The target was a PaaI family thioesterase from Methanomicrobia.

Target sequence: MISRIDKAITYLSTSYISAVFQVLFMPVRPDMLNGVGWLQGGLYSALCDEAMALALFTVLEEEEDIATISESTSFLQGIEKGCISAQAKVVKKGRRVAFVEGGVTSRDDGTPLSLTQASFAIIPRRSSRGR

Starting binder sequence: QQNFNLSGESIEELAEVLEREMDDALEEALNADGSDEEGLAMLMQMMSDIYEDITEGLDIEEMARMLEIYLSQARRVIRRFKRLRRQ

Folding the sequences together gives this model.
Amino acid sequence: MISRIDKAITYLSTSYISAVFQVLFMPVRPDMLNGVGWLQGGLYSALCDEAMALALFTVLEEEEDIATISESTSFLQGIEKGCISAQAKVVKKGRRVAFVEGGVTSRDDGTPLSLTQASFAIIPRRSSRGR
Amino acid sequence: QQNFNLSGESIEELAEVLEREMDDALEEALNADGSDEEGLAMLMQMMSDIYEDITEGLDIEEMARMLEIYLSQARRVIRRFKRLRRQ
Repeated sequence: MISRIDKAITYLSTSYISAVFQVLFMPVRPDMLNGVGWLQGGLYSALCDEAMALALFTVLEEEEDIATISESTSFLQGIEKGCISAQAKVVKKGRRVAFVEGGVTSRDDGTPLSLTQASFAIIPRRSSRGR
Repeated sequence: QQNFNLSGESIEELAEVLEREMDDALEEALNADGSDEEGLAMLMQMMSDIYEDITEGLDIEEMARMLEIYLSQARRVIRRFKRLRRQ
């Protein structure tokens, strides 16, 4: 409990980018590697997608929802061990479209492992798809 | 709570634990003294820790299923935090 609060306060007080959220850490285990010994690309994508969604959730209004328009990921470097971290930043939130950048980095040294650029339509949120 | 029964554990059981842990995190963040920004940062950190704990030892397919469930719960609790902190 106390360590969680200290970590959150320390992270917040040392961060200069309030719209960037570090969402997940994932240790790299041998069972996550592909046949050539690198972390599987699908795991990069899953973590980055979550980071981008969470960043958007912090800026969406209650009546707003999103739908993906486009998403493009560049895989920069493989990793075989250690820990990865996923981050995302809302680059621009317009009335009808939001633009988000995401990425996965090595937790140990910050080396970029993937970069993602995405755009989302901002659509009305409904409690049901009323017909 | 420490070790799960490996032979009895299921995604449904983990999803129930996740939901409860996320509700506890939300309540803790709402009750904390501080700004809305500090409370949100605390909530985000606790959710990340919960995900890491829940997925420890899961295989890749189980982690992928839990990631989808986690995102749904995170969306729910972030919205509730923002609503309950606004007028």

Every structure here was computed, and every effect on binding is a prediction drawn from the modelled interface rather than a measurement.

## Mutant 1: Arg75→Lys

Arg75→Lys, in the binder's third helix, was predicted to leave binding about the same. Both long, positive side chains lay against target Phe57, so the swap was apparently conservative. The starting design remained the parent sequence.

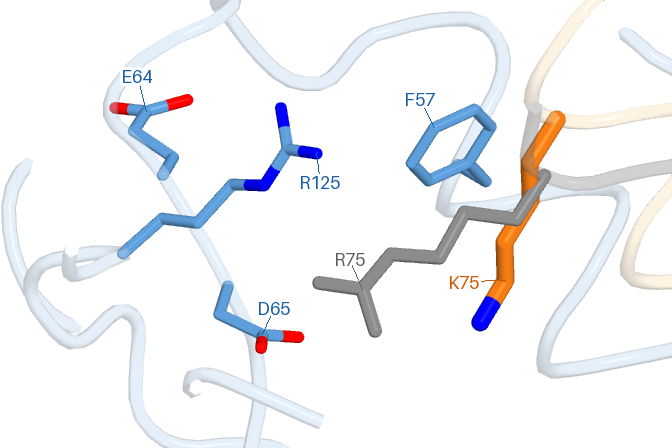
Arg75→Lys near target Phe57 and Arg125, with the old side chain gray, the new one orange and target residues blue. Throughout, dashed lines are the polar contacts of just the one model drawn; only those that persist from model to model count as bonds in the text.

## Mutant 2: Met44→Leu and Arg75→Lys

Pairing Met44→Leu in the second helix with Arg75→Lys made little predicted difference to binding. Methionine had touched target Phe21, whereas leucine met Thr58, perhaps an even trade. Lys75 again rested on target Phe57. Neither edit was kept.

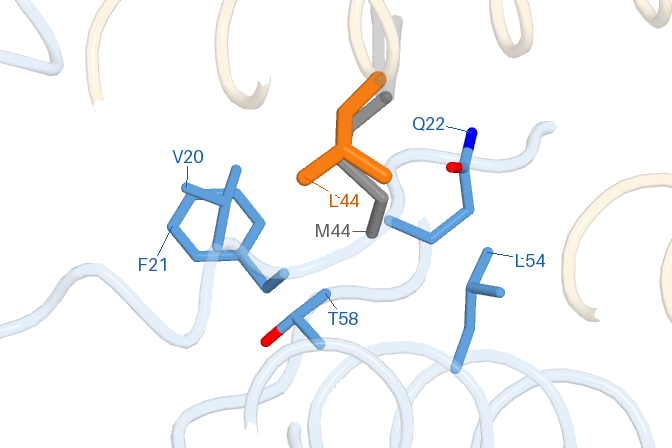
Met44→Leu near target Phe21 and Thr58.

## Mutant 3: Arg79→Phe

Arg79→Phe, in the third helix, was predicted to boost binding greatly. The arginine had sat close to target Arg125, a like charge. Phenylalanine instead packed against the target's Leu60, Glu61 and Glu62, probably replacing repulsion with useful surface contact.

Elsewhere, binder Ile60 reached target Leu43, and binder Arg75 gained hydrogen bonds to the backbone of target Glu62 and Glu64. This mutant became the parent sequence.

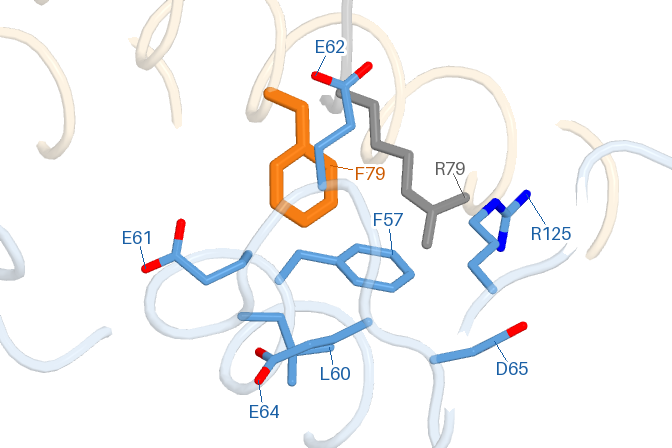
Arg79→Phe near target Leu60, Glu61, Glu62 and Arg125.

## Mutant 4: Tyr51→Phe and Ile78→Ala

Together, Tyr51→Phe in the second helix and Ile78→Ala in the third were predicted to diminish binding. The pose shifted, position 51 lost its hold on target Leu24, and the small alanine only grazed target Phe57, where isoleucine had packed. Either loss could have mattered, and both edits were dropped.

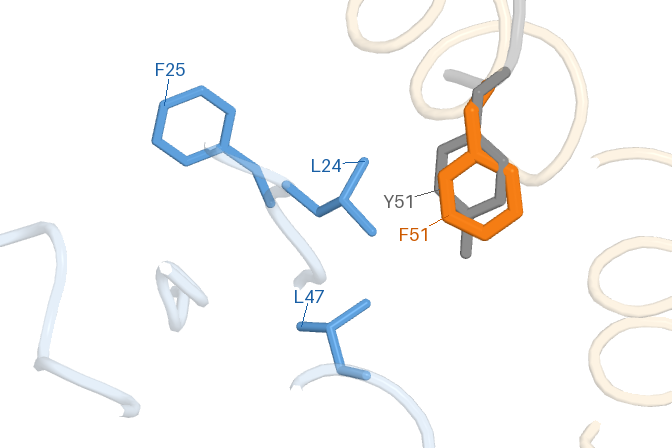
Tyr51→Phe near target Leu24, Phe25 and Leu47.

## Mutant 5: Leu71→Trp

Predicted binding diminished with Leu71→Trp in the third helix. Leucine had nestled against Glu50, Ala53, Leu54 and Phe57 on a target helix. Tryptophan kept only Glu50 and Phe57, and binder Ile60 lost target Leu43. The double ring may have been too bulky to seat well, and the parent sequence stayed.

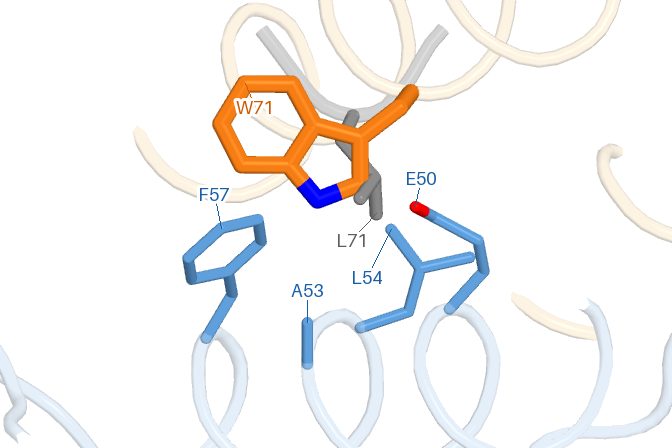
Leu71→Trp beside target Glu50, Ala53, Leu54 and Phe57.

## Mutant 6: Glu37→Val and Arg75→Lys

Glu37→Val in the second helix, combined with Arg75→Lys, left predicted binding essentially unchanged. Glutamate had only brushed target Ser18, while valine met target Leu12, and binder Met44 picked up target Phe21. Lys75 held on to target Phe57 but lacked arginine's backbone hydrogen bonds. Gains and losses may have cancelled, and neither edit was retained.

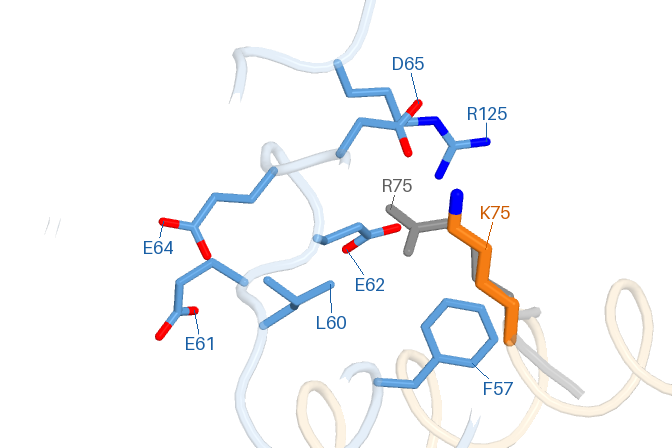
Arg75→Lys near target Phe57, Glu62, Glu64 and Arg125.

## Mutant 7: Lys82→Glu

Lys82→Glu, late in the third helix, was predicted to diminish binding sharply. Lysine had hydrogen-bonded to the backbone of target Phe57, Thr58 and Leu60, where a helix ends. Exposed carbonyl oxygens at such sites suit a positive donor and would probably repel glutamate. The mutant had no reliable docked position and was discarded.

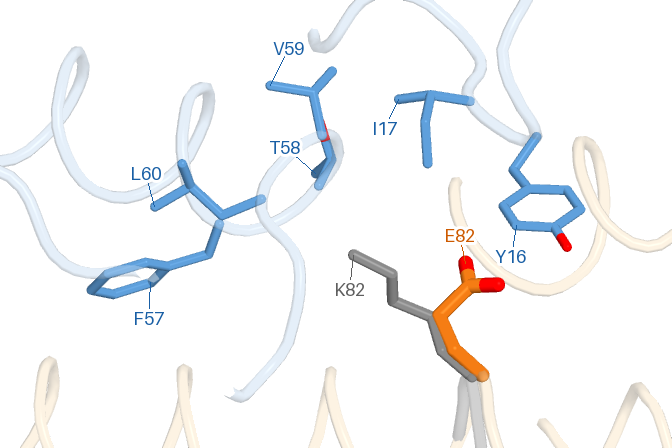
Lys82→Glu, laid onto the earlier pose, near target Phe57, Thr58 and Leu60.

## Mutant 8: Arg83→Lys

Binding was predicted to hold steady with Arg83→Lys in the third helix. Arginine's salt bridge to target Glu62 gave way to a glancing contact, suggesting that the bridge contributed little. The parent sequence was unchanged.

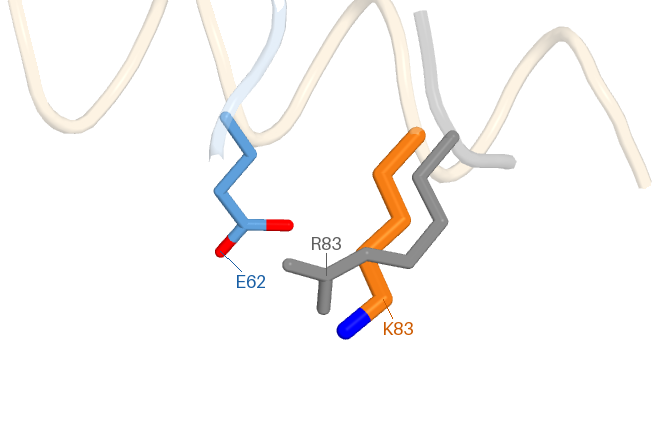
Arg83→Lys beside target Glu62.

## Mutant 9: Glu37→Asp and Arg83→Lys

Glu37→Asp with Arg83→Lys had no clear effect on predicted binding. Aspartate traded a faint touch on target Ser18 for packing on Thr14 and a hydrogen bond to the Ser15 backbone. This time Lys83 preserved the salt bridge to target Glu62. Both positions seemed tolerant, and neither edit went forward.

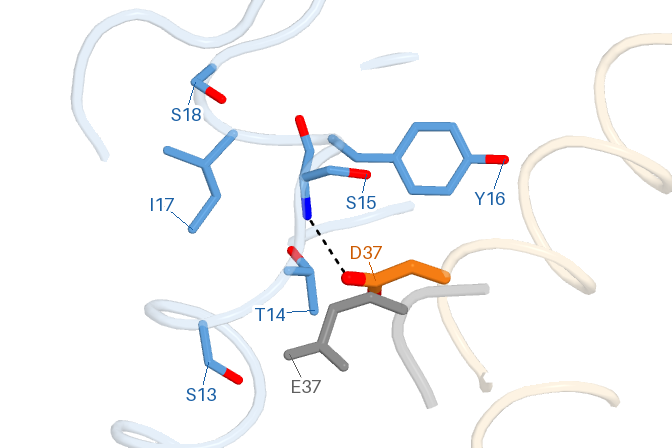
Glu37→Asp near target Thr14, Ser15 and Ser18.

## Mutant 10: Asp59→Tyr

A steep drop in binding was predicted for Asp59→Tyr, in the loop before the binder's third helix. No dependable pose emerged, which aspartate's slight contact with target Arg29 does not explain. Aspartate often caps the start of a helix, so the cost may have been to the binder's own shape. The edit was dropped.

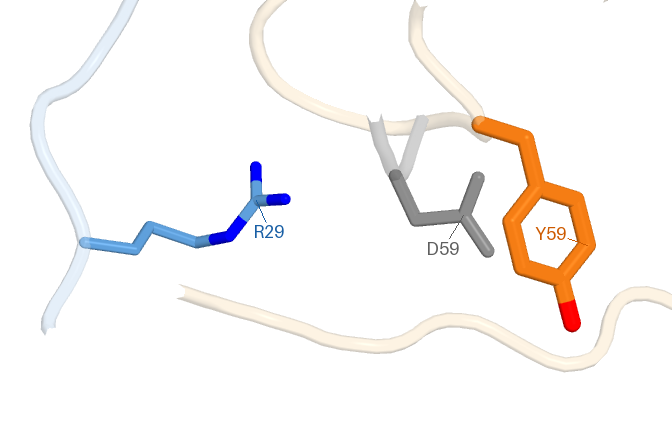
Asp59→Tyr, laid onto the earlier pose, near target Arg29.

## Mutant 11: Glu52→Pro and Arg85→Tyr

Glu52→Pro and Arg85→Tyr were jointly predicted to diminish binding severely, leaving the docking uncertain. Glu52 had packed on target Phe25 and formed a salt bridge with Arg107, whereas binder Arg85 had no consistent partner. Proline removed that charge and could have kinked the second helix, making it the likelier cause, though it was not tested alone. Neither edit was kept.

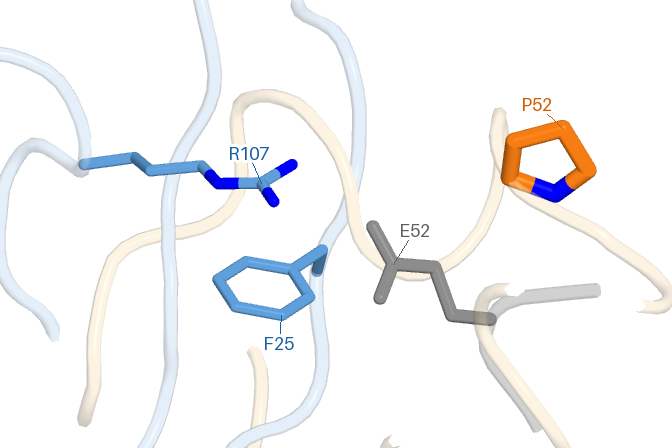
Glu52→Pro, laid onto the earlier pose, near target Phe25 and Arg107.

## Mutant 12: Tyr51→Phe and Leu71→Phe

The combination of Tyr51→Phe and Leu71→Phe was predicted to boost binding. Phe51 stayed on target Leu24, and Phe71 retained leucine's target partners, Glu50, Ala53, Leu54 and Phe57. A single ring may have fitted where tryptophan had not.

As the pose shifted, binder Leu67 reached target Leu47 and binder Ala74 reached target Leu54, although Arg75 lost its hydrogen bond to target Glu64. The credit could not be divided, and both edits entered the parent sequence.

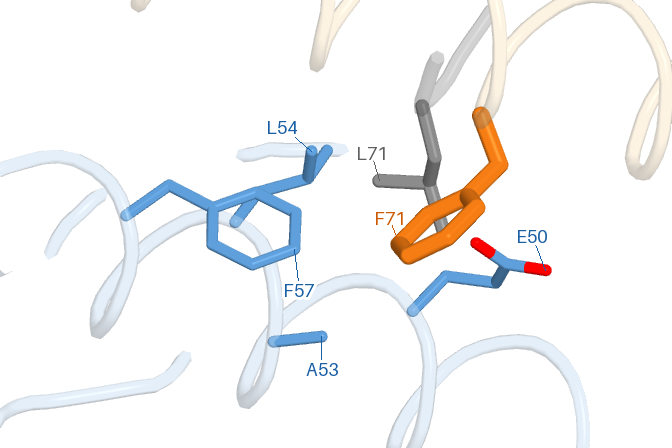
Leu71→Phe beside target Glu50, Ala53, Leu54 and Phe57.

## Mutant 13: Ser48→Phe and Glu52→Val

Predicted binding fell markedly with Ser48→Phe and Glu52→Val, both in the second helix. Phenylalanine exchanged serine's hydrogen bond to the target Val23 backbone for packing on Leu24 and Phe25. Valine lost the salt bridge to target Arg107 and scarcely reached Phe25.

The binder moved, and its third helix lost contacts with target Leu47 and Leu54. Added bulk, lost charge or both may have unseated it, and the parent sequence stood.

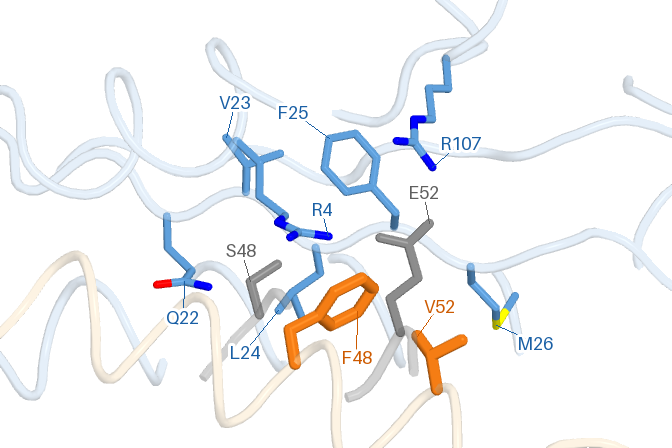
Ser48→Phe and Glu52→Val near target Val23, Leu24, Phe25 and Arg107.

## Mutant 14: Leu58→Asp and Lys82→Leu

Leu58→Asp in the binder's loop, alongside Lys82→Leu, was predicted to diminish binding substantially. The backbone at position 58 lost its hydrogen bond to target Arg29. Leu82 touched target Thr58 but could not replace lysine's hydrogen bonds. The shifted pose gained some contacts, while binder Leu67 and Ala74 left the target helix. Polar anchors at both ends of the interface had gone, plausibly explaining the drop, and both edits were discarded.

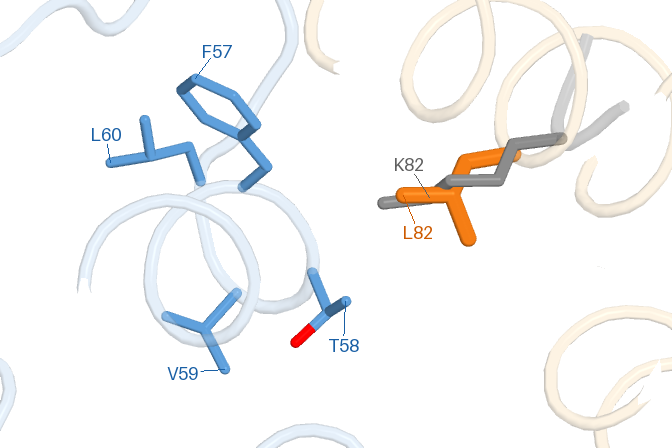
Lys82→Leu near target Phe57, Thr58 and Leu60.

## Mutant 15: Phe51→Trp and Ala74→Glu

With Phe51→Trp and Ala74→Glu, binding was predicted to diminish greatly, and no convincing pose was found. Phe51 had rested on target Leu24, and Ala74 on target Leu54. A larger ring might have crowded one hydrophobic contact, or a buried charge spoiled the other. Neither edit was carried forward.

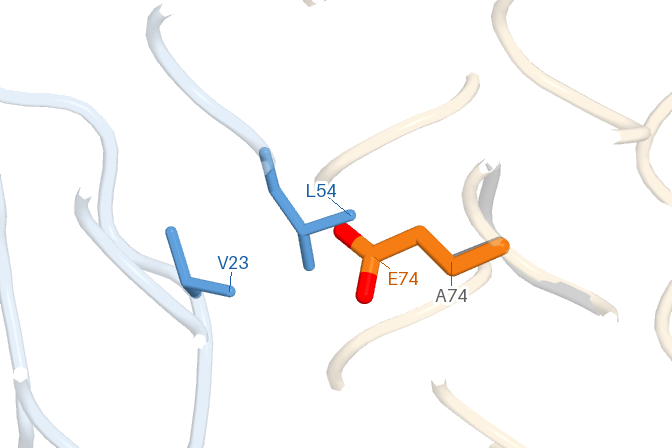
Ala74→Glu, laid onto the earlier pose, near target Val23 and Leu54.

## Mutant 16: Arg75→Glu

Arg75→Glu brought a large predicted loss of binding. Glutamate still touched target Phe57, but the pose shifted and packing on target Arg125 disappeared. Removing the like charge beside Arg125 might have seemed helpful, yet target Glu62 and Glu64 also lay nearby. Since lysine had been tolerated, this site probably preferred a positive charge. The parent sequence kept arginine.

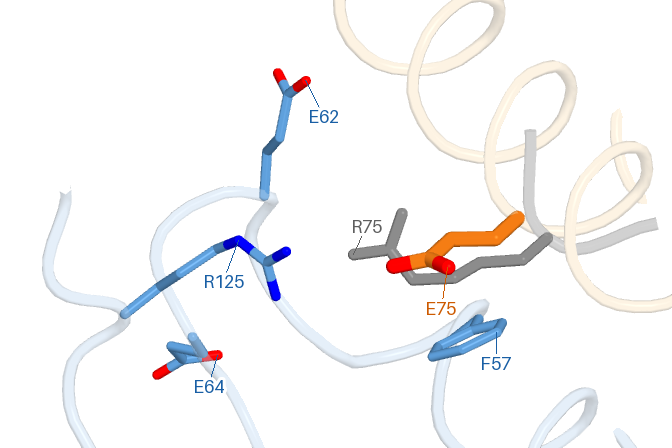
Arg75→Glu among target Phe57, Glu62, Glu64 and Arg125.

## Mutant 17: Met63→Gln

Met63→Gln, early in the third helix, was predicted to diminish binding. Methionine had packed on target Met26, but glutamine found no lasting partner. The pose moved and binder Leu67 lost target Leu47. Though similar in length, glutamine was probably too polar for this patch, and it was not retained.

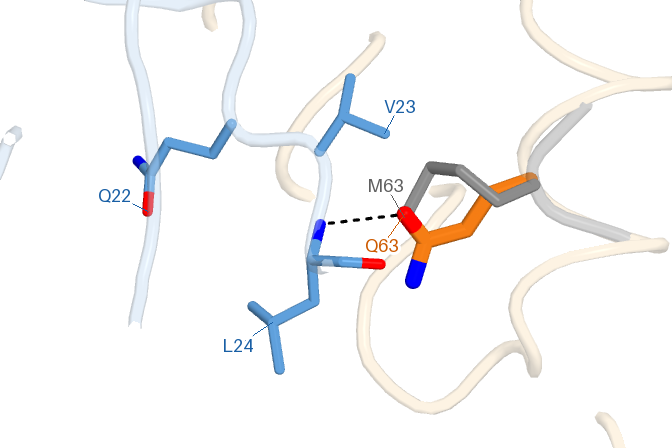
Met63→Gln, with the old binder laid onto the new pose, near target Gln22, Val23 and Leu24.

## Mutant 18: Ser48→Ala and Leu67→Arg

Ser48→Ala and Leu67→Arg together were predicted to boost binding strongly. Alanine gave up the hydrogen bond to target Val23 and settled against Leu24 and Phe25, without phenylalanine's bulk. Leu67 had touched target Leu24, Ala46, Leu47 and Glu50. Arginine kept Leu47 and formed a salt bridge with Glu50, apparently suiting a spot that was both greasy and charged.

Binder Glu37 also engaged target Ser18 and Ala19, while Met44 lost target Thr58. Neither edit was tested alone, and both were kept.

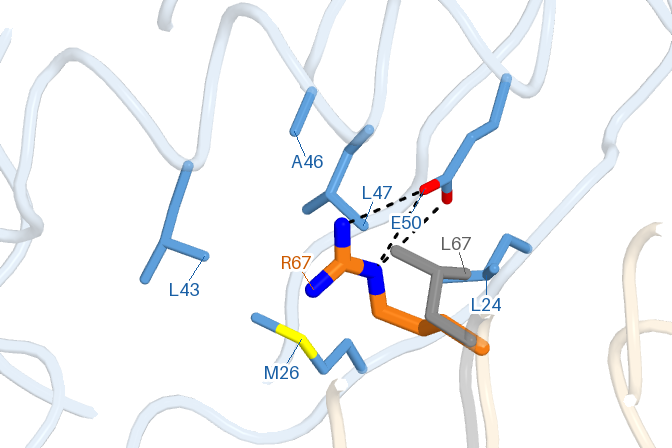
Leu67→Arg near target Leu24, Leu47 and Glu50.

## What the predictions favored

The best design overall was mutant 18, carrying Ser48→Ala, Tyr51→Phe, Leu67→Arg, Leu71→Phe and Arg79→Phe. Its interface was modelled confidently, and its predicted binding was far stronger than the starting design's.

Final binder sequence: QQNFNLSGESIEELAEVLEREMDDALEEALNADGSDEEGLAMLMQMMADIFEDITEGLDIEEMARMREIYFSQARRVIFRFKRLRRQ

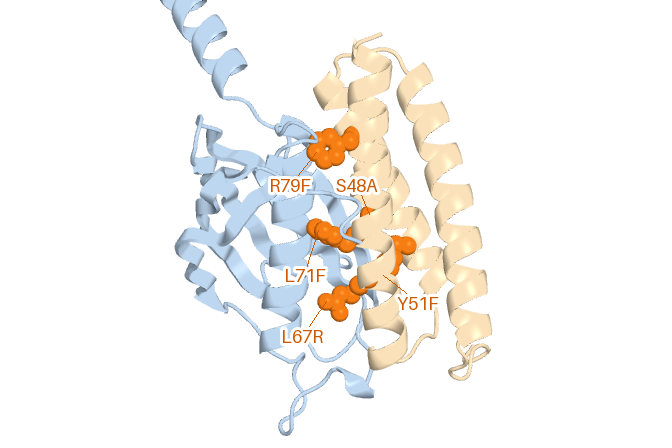
The final complex, with the target pale blue, the binder pale orange and side chains that differ from the start as orange spheres.

The predictions favored hydrophobic coverage of the target's Phe21–Met26 strand and of the helix bearing Leu54 and Phe57. On the binder, that meant Met44, Phe51 and Met63 along the strand, Phe71 and Ile78 on the helix, and Phe79 on the following loop. Small residues at 48 and 74 appeared to allow a close approach, though both were changed only in paired edits.

The favored charges were Lys82 at the end of the target helix, arginine or lysine at 75, Arg67 beside target Glu50, and Glu52 facing target Arg107. Binder positions 37 and 83 tolerated the changes tried.

The predictions argued against acidic residues at binder positions 75 and 82, arginine at 79, tryptophan at 71, glutamine at 63 and tyrosine in place of Asp59. Less directly, paired edits warned against proline in the second helix, extra bulk at 48 or 51, and acidic residues at 58 or 74.